The target is a bacterial protein annotated as containing an ER-bound oxygenase mpaB/mpaB'/rubber oxygenase catalytic domain: MYDKPFTKQIEDLDPKEDFEKICFLLTYHCFPWDMEKALEFALFRTFAVPSVSRLLVATGEFIKHTRKRYDDTELLLYEILENGIDSERGSAAIDRINNMHGRYKIPNRDYLYVLSTFVFEPIRWMDQWGWRPFTTGEKEAILNNYLKLGGRMHITDIPQTLADFEAFNLAYEREHFEFHASNAAVGNKTLDLLLGFYMPKWLFPVGKPVALCLMDAPLRKAMGYQKPPNWLIKTIKQSMILRGRLLRWLPERKKAMLGTLRKRKTYPQGYKVEELGTFR

The starting design is a 69-residue minibinder: SPEEELEKLLDEYEEEGDDFDPQKIFNFAFKYTGKNSLFLFIFFFLFKIIFPDLFKKIFKFLFKIFKKK

Folding the sequences together gives this model.
Amino acid sequence: MYDKPFTKQIEDLDPKEDFEKICFLLTYHCFPWDMEKALEFALFRTFAVPSVSRLLVATGEFIKHTRKRYDDTELLLYEILENGIDSERGSAAIDRINNMHGRYKIPNRDYLYVLSTFVFEPIRWMDQWGWRPFTTGEKEAILNNYLKLGGRMHITDIPQTLADFEAFNLAYEREHFEFHASNAAVGNKTLDLLLGFYMPKWLFPVGKPVALCLMDAPLRKAMGYQKPPNWLIKTIKQSMILRGRLLRWLPERKKAMLGTLRKRKTYPQGYKVEELGTFR
Amino acid sequence: SPEEELEKLLDEYEEEGDDFDPQKIFNFAFKYTGKNSLFLFIFFFLFKIIFPDLFKKIFKFLFKIFKKK
């Protein structure tokens, strides 16, 4: 296994005090691609809940301005992860999130579910396909980060342990994952957008089955997606596992590549945090 | 030169991020490798997905092997 200086740095940090630093090191140095994909899949997983997807369709902005709506969500999260919850930019991003949510009557349990996906989808991703699983301290830091964020988002009754929060996450999915046309509408637009980052449209018929191989059966069912052939599921999952094993022999990312600095067509001249999540 | 054009294309890829048009990779591969263009195009996206930090190095190596003389 290659020398892993950022993983060693995390071992010296306190999950109760240094949780934002630990999350930054995991996201931008230890697992940059995997963390990005896990968070993308976490967000995508919420579209399996009809109450979430119906709201997104009813507002119209997601269907009409999919790229901007997706970019705004990503940038808000990146502002918080990169700058910290208490920073000027991080707190401004949280204010934008709270303003966007305050326009609608959303039950606390739906906010709590979305928050839980950002905790557990990265953990589950690294258990399956990361070059190592998260340590206990790292999982605690992820929990502490999202407990603090959830408090600033005015989410109530957040479970305080990983075990209790995971029980909520699993129970919520058992109760609320259900096919609805709105799930497919939002999901298909998002999947097209995400595949477009990697391939031209004429390759989508190949790329879509590959993406579906990384979803579990409850998610595919709730989205109305057909199960890919078993040989393809095996091939894609084994390729991901092999990738993780090979990454053990490669260095961690030395220079963080910040998502807030990535050029985007939505904001060709840059953006102000205050304009994220606005529509016209 | 083909190698200079590839370097420029990969710099554009890094600079444009999510806005980079993947069709540009196919067009480049077609221009300089002809019959191997589909293989290199598919390989670019497979390595981008599987090895996002190494795909440029691996792609440059494969291009050198498959380019027309």

The binder lies across an oily, aromatic stretch of the target, F197 to L203, with target W33 nearby. Basic target residues flank the site, including R67 and a loop running from R262 to K265. All structures and binding outcomes here are computed predictions, not measurements. Each variant makes its changes to the incumbent, the best design so far.

## Variant 1

What does K8E+I42L+K48R+K67L do to binding strength? Predicted strength is about the same, so the starting design stays. In the binder's third helix, R48 keeps lysine's packing against target Y198 and adds a hydrogen bond to the target's F197 backbone, with no evident net gain. The other three positions make no lasting contact.

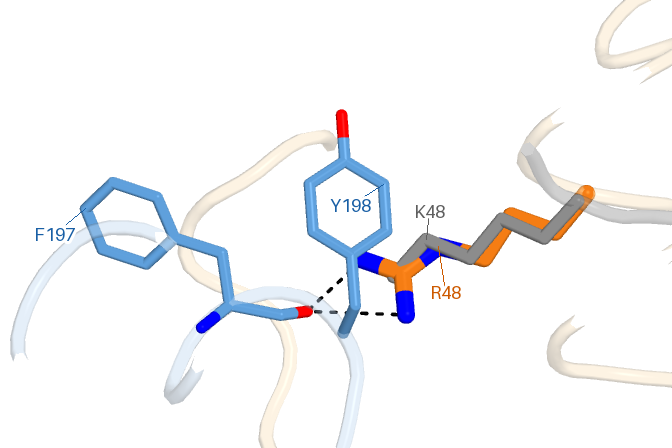
K48R beside target F197 and Y198, with the old side chain gray, the new one orange and target residues blue. Dashes in these pictures mark polar contacts in a single prediction; a bond that most other predictions lack is treated as absent in the text.

## Variant 2

How does F51P fare against the incumbent? It is predicted to fare worse and is dropped. The binder's loop residue F51 rests on target L246, while the variant has no reliable placement. Proline removes an aromatic ring and restricts the backbone, which this particular version of the loop may not accommodate.

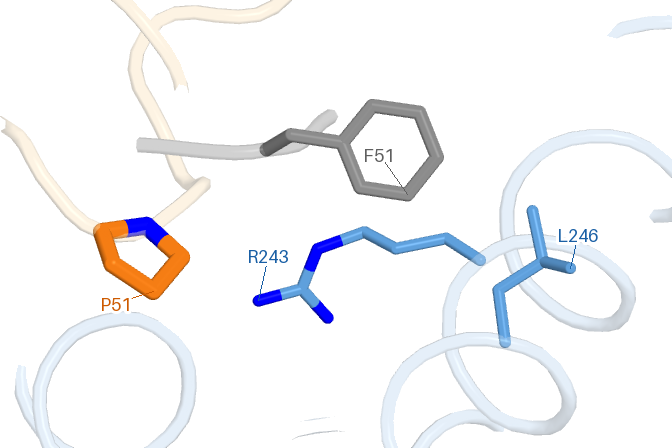
F51P laid onto the earlier pose, near target R243 and L246.

## Variant 3

Is P22A+I49F a better binder, a worse one, or equivalent? A worse one, by prediction, with no dependable pose. In the incumbent, P22 in the second helix meets target Y198 and M199, and I49 in the third meets target W33. Alanine may offer too little surface, or phenylalanine too much bulk.

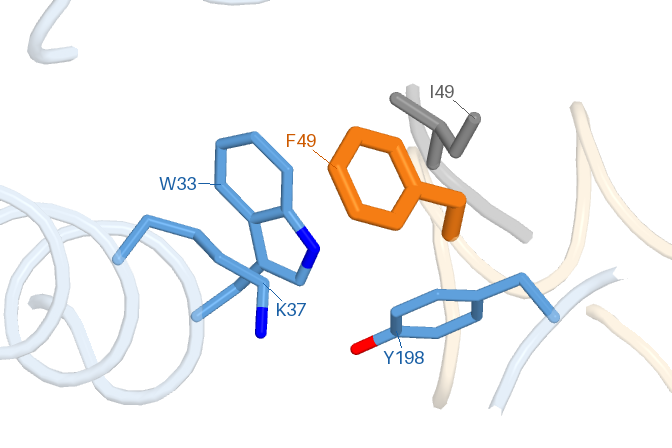
I49F with target W33, K37 and Y198.

## Variant 4

Would E16D+D18T+Q23I+I49F impair recognition of the target, or improve it? Modelled recognition is impaired, and the pose becomes uncertain. Threonine cannot keep the binder's D18 salt bridge to target R262, nor isoleucine the Q23 side-chain hydrogen bond to target W202. I49F appears in a second loss, though again in company.

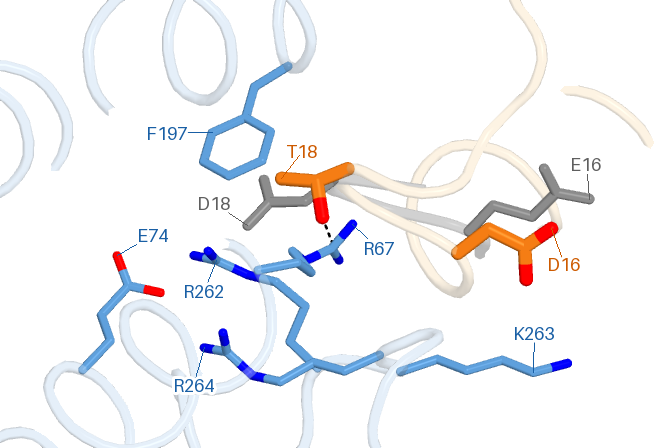
D18T and E16D near target R67, F197, R262 and K263.

## Variant 5

Is binding better after D19F+F26T+L38N+F45H, or not? Not: it is predicted to be worse, with no trustworthy placement. The changes remove the binder's D19 charge opposite target R67, and replace the phenylalanines at 26 and 45 that cover target W202 and Y198. Polar substitutes probably suit those aromatic partners less well, but no single change is isolated.

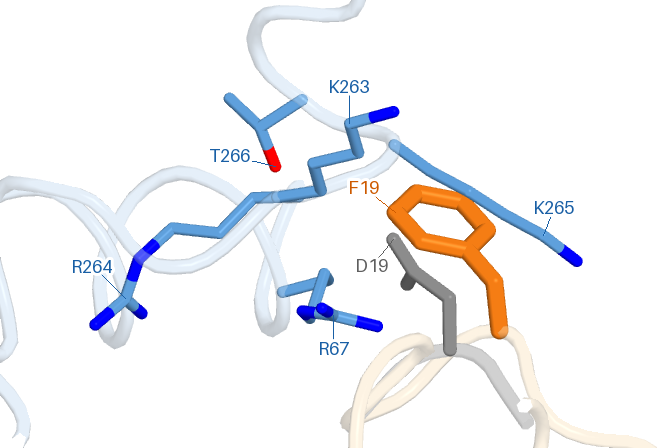
D19F laid onto the earlier pose, near target R67, R264 and K265.

## Variant 6

What is the impact of E16Y+D18N+F47Y+I49V? Predicted binding strength increases, and this becomes the incumbent.

Binder Y16 lies against target K263, which glutamate only grazed. Neutral N18 gives up the salt bridge to target R262, but escapes the like charge of target E74 and hydrogen-bonds to target E36. V49 touches target W33 and Y198, while its backbone bonds to target R243. Y47 makes no lasting contact. Relief from repulsion may help, though the four changes share the credit.

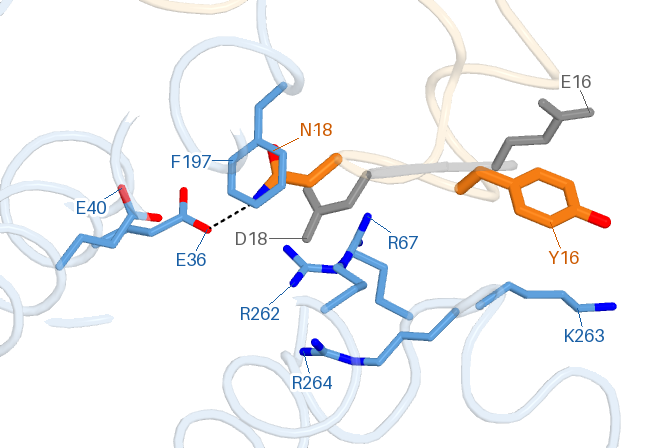
D18N and E16Y with target E36, F197, R262 and K263.

## Variant 7

How does V49A compare? It fares about equally in the prediction, so valine stays. Alanine loses target Y198 but keeps target W33 and the backbone bond to target R243. Valine's extra reach therefore seems dispensable.

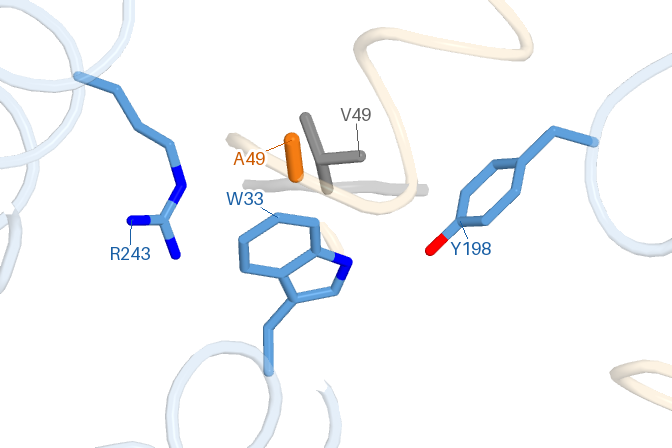
V49A with target W33, Y198 and R243.

## Variant 8

Is G17S better, worse or equivalent? Equivalent, as modelled, and glycine stays. Serine in this binder loop leans on target R262, which glycine only brushes, but the added contact apparently counts for little.

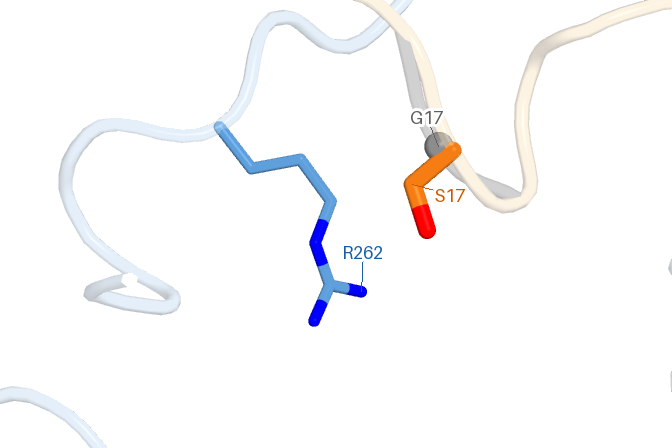
G17S beside target R262.

## Variant 9

Would D19E+F26Q+F41I+K48Q help recognition or hinder it? Predicted recognition is greatly impaired, and no convincing pose emerges. The binder loses the F26 ring on target W202 and the F41 ring on target M199, P200 and L203. Glutamate keeps the charge at 19, but its extra length may misplace it against target R67. The four effects cannot be separated.

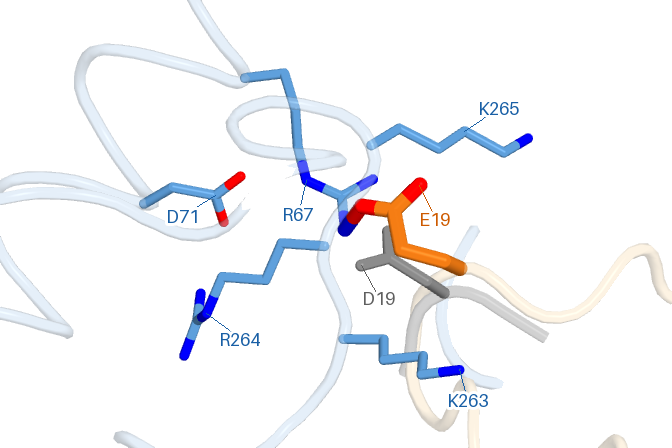
D19E near target R67, D71, R264 and K265.

## Variant 10

Is binding better after P52S, or not? Better, the prediction says, and serine is carried forward. This binder loop position merely trades a faint touch on target R253 for one on target L250. Nearby, binder F51 leaves target L250 and gains M257, while binder F55 gains target L246. Removing proline may let the loop settle differently, although the contacts offer no clear explanation.

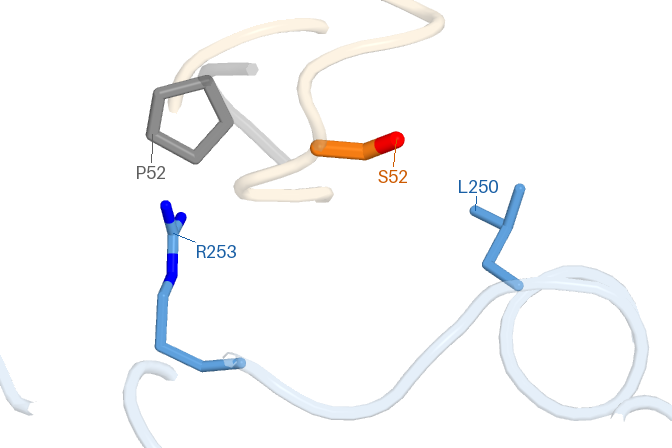
P52S near target L250 and R253.

## Variant 11

What does V49R+L54A do to binding strength? Predicted strength falls sharply, so the incumbent stands. Binder R49 packs against target W33 and Y198, but loses the backbone bond to target R243 and brings positive charge near target K37. That seems the likelier cause, since binder position 54 only skims target L250 before and after.

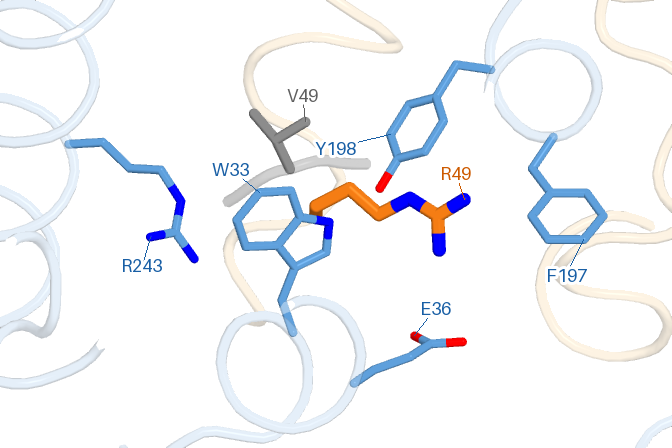
V49R with target W33, Y198 and R243.

## Variant 12

How does K48Q+F51P fare against the incumbent? It is predicted to fare far better, and takes over.

Binder Q48 retains lysine's contacts with target F197 and Y198, and its backbone now hydrogen-bonds to target W33. Position 51 leaves target P32, R253 and M257 to set its proline ring against W33, while binder I50 gains target R243.

Both changes have appeared in losing variants, F51P on its own. Proline now has Q48, V49 and S52 as neighbors, so its value probably depends on the surrounding sequence.

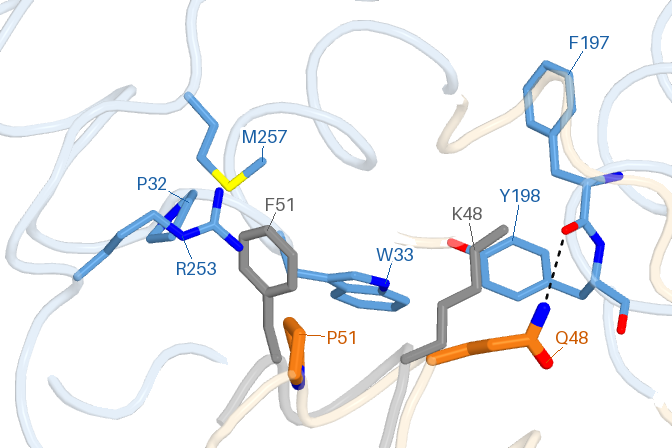
K48Q and F51P with target P32, W33, F197 and Y198.

## Variant 13

Does E15P make a better binder, a worse one, or an equivalent? A much worse one is predicted, so glutamate stays. In the binder's first helix, E15 packs against target K263 and forms a salt bridge with it. Proline loses both and only grazes target M257. It may also distort the helix.

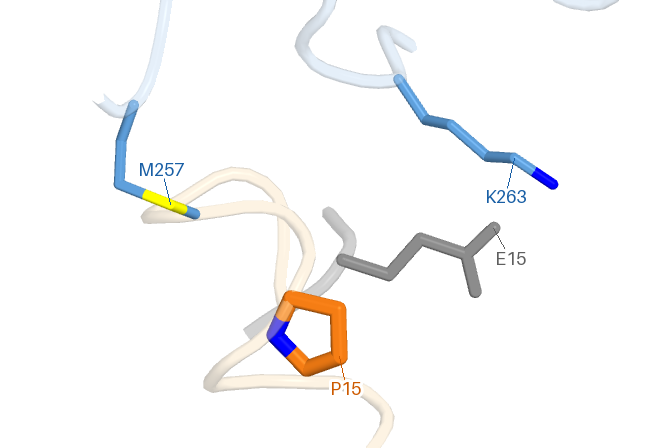
E15P near target M257 and K263.

## Variant 14

Would N18D+D19F+Q48K+V49I impair recognition, or improve it? Modelled recognition is severely impaired. Binder D18 gains a salt bridge to target K37, but faces the like charges of target E36 and E40. F19 keeps some packing, yet forfeits the salt bridge to target R67 and the hydrogen bonds to target K265. K48 lacks the backbone bond to target W33. Any of these could contribute, and none of the changes is kept.

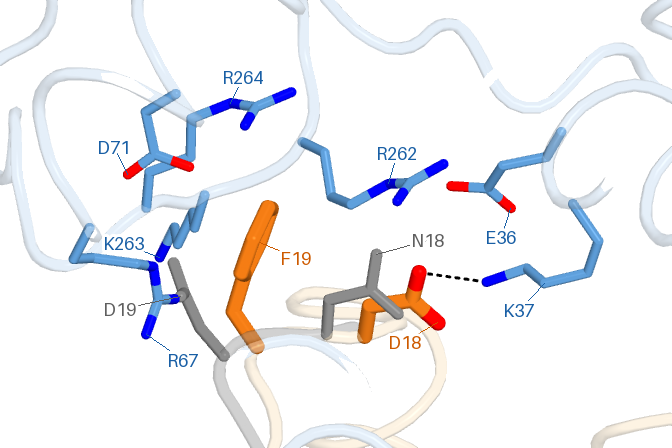
D19F and N18D with target E36, K37, R67 and R264.

## Variant 15

Is binding better after N18G+V49G, or not? Not: it is predicted to be far worse, and the binder shifts position. Binder G18 loses the hydrogen bond to target E36, while G49 scarcely reaches target W33 and loses the backbone bond to target R243. Despite new contacts from binder F45 and L46, two glycines probably leave too little grip and too much flexibility.

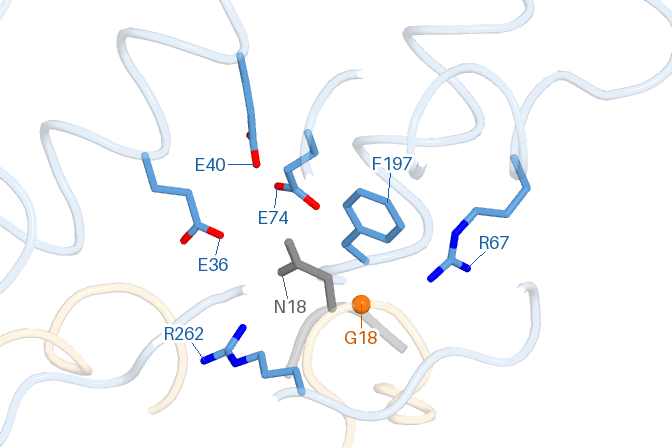
N18G near target E36, R67 and F197.

## Variant 16

What is the impact of F55K? Predicted binding strength drops steeply, and phenylalanine stays. In the binder's fourth helix, F55 hardly touches target L250, but lysine puts a positive charge near target R253. Binder F41 also loses target M199 and P200. Repulsion is a plausible cause, as is disturbed packing within the binder.

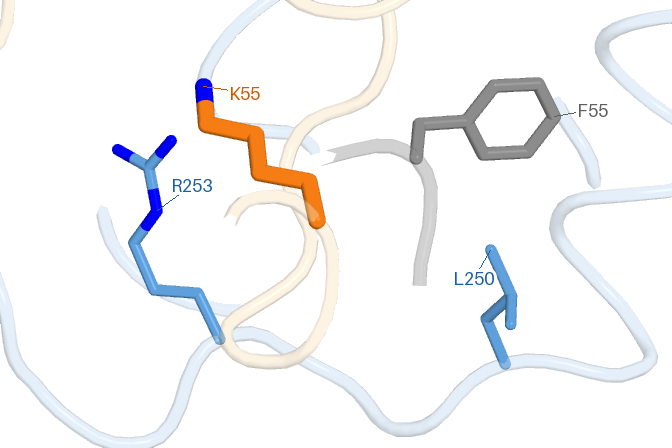
F55K near target L250 and R253.

## The resulting design

Variant 12 is the overall best, with a confidently modelled interface and far better predicted binding than the start. It carries E16Y+D18N+F47Y+K48Q+I49V+F51P+P52S: SPEEELEKLLDEYEEYGNDFDPQKIFNFAFKYTGKNSLFLFIFFFLYQVIPSDLFKKIFKFLFKIFKKK

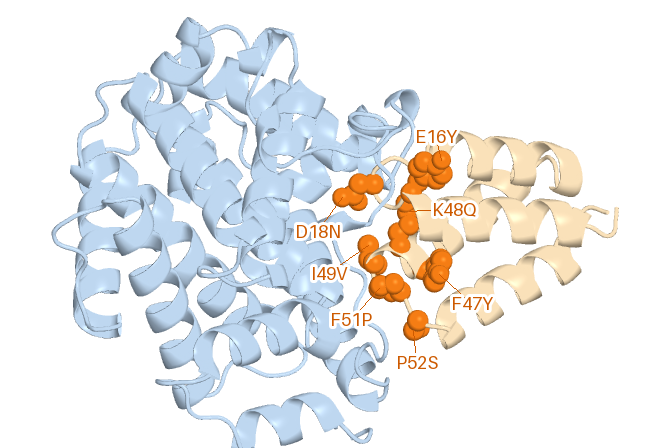
The final complex, with the target pale blue, the binder pale orange and side chains that differ from the start as orange spheres.

So what does this target want from a binder? The predictions favor nonpolar rings at binder P22, F26, F41 and F45 over the target's Y198 to L203 stretch, with binder Q23 bonding to target W202. They favor acids at binder 15 and 19, facing target K263 and R67, alongside Y16 and a neutral N18 for target E36. Around target W33, they favor binder Q48, a small nonpolar residue at 49, and P51 in the company of S52.

They disfavor proline at binder 15 and lysine at 55. Evidence from combined changes also argues against stripping the aromatic rings at 26, 41 and 45, restoring an acid at 18, or placing arginine, phenylalanine or glycine at 49.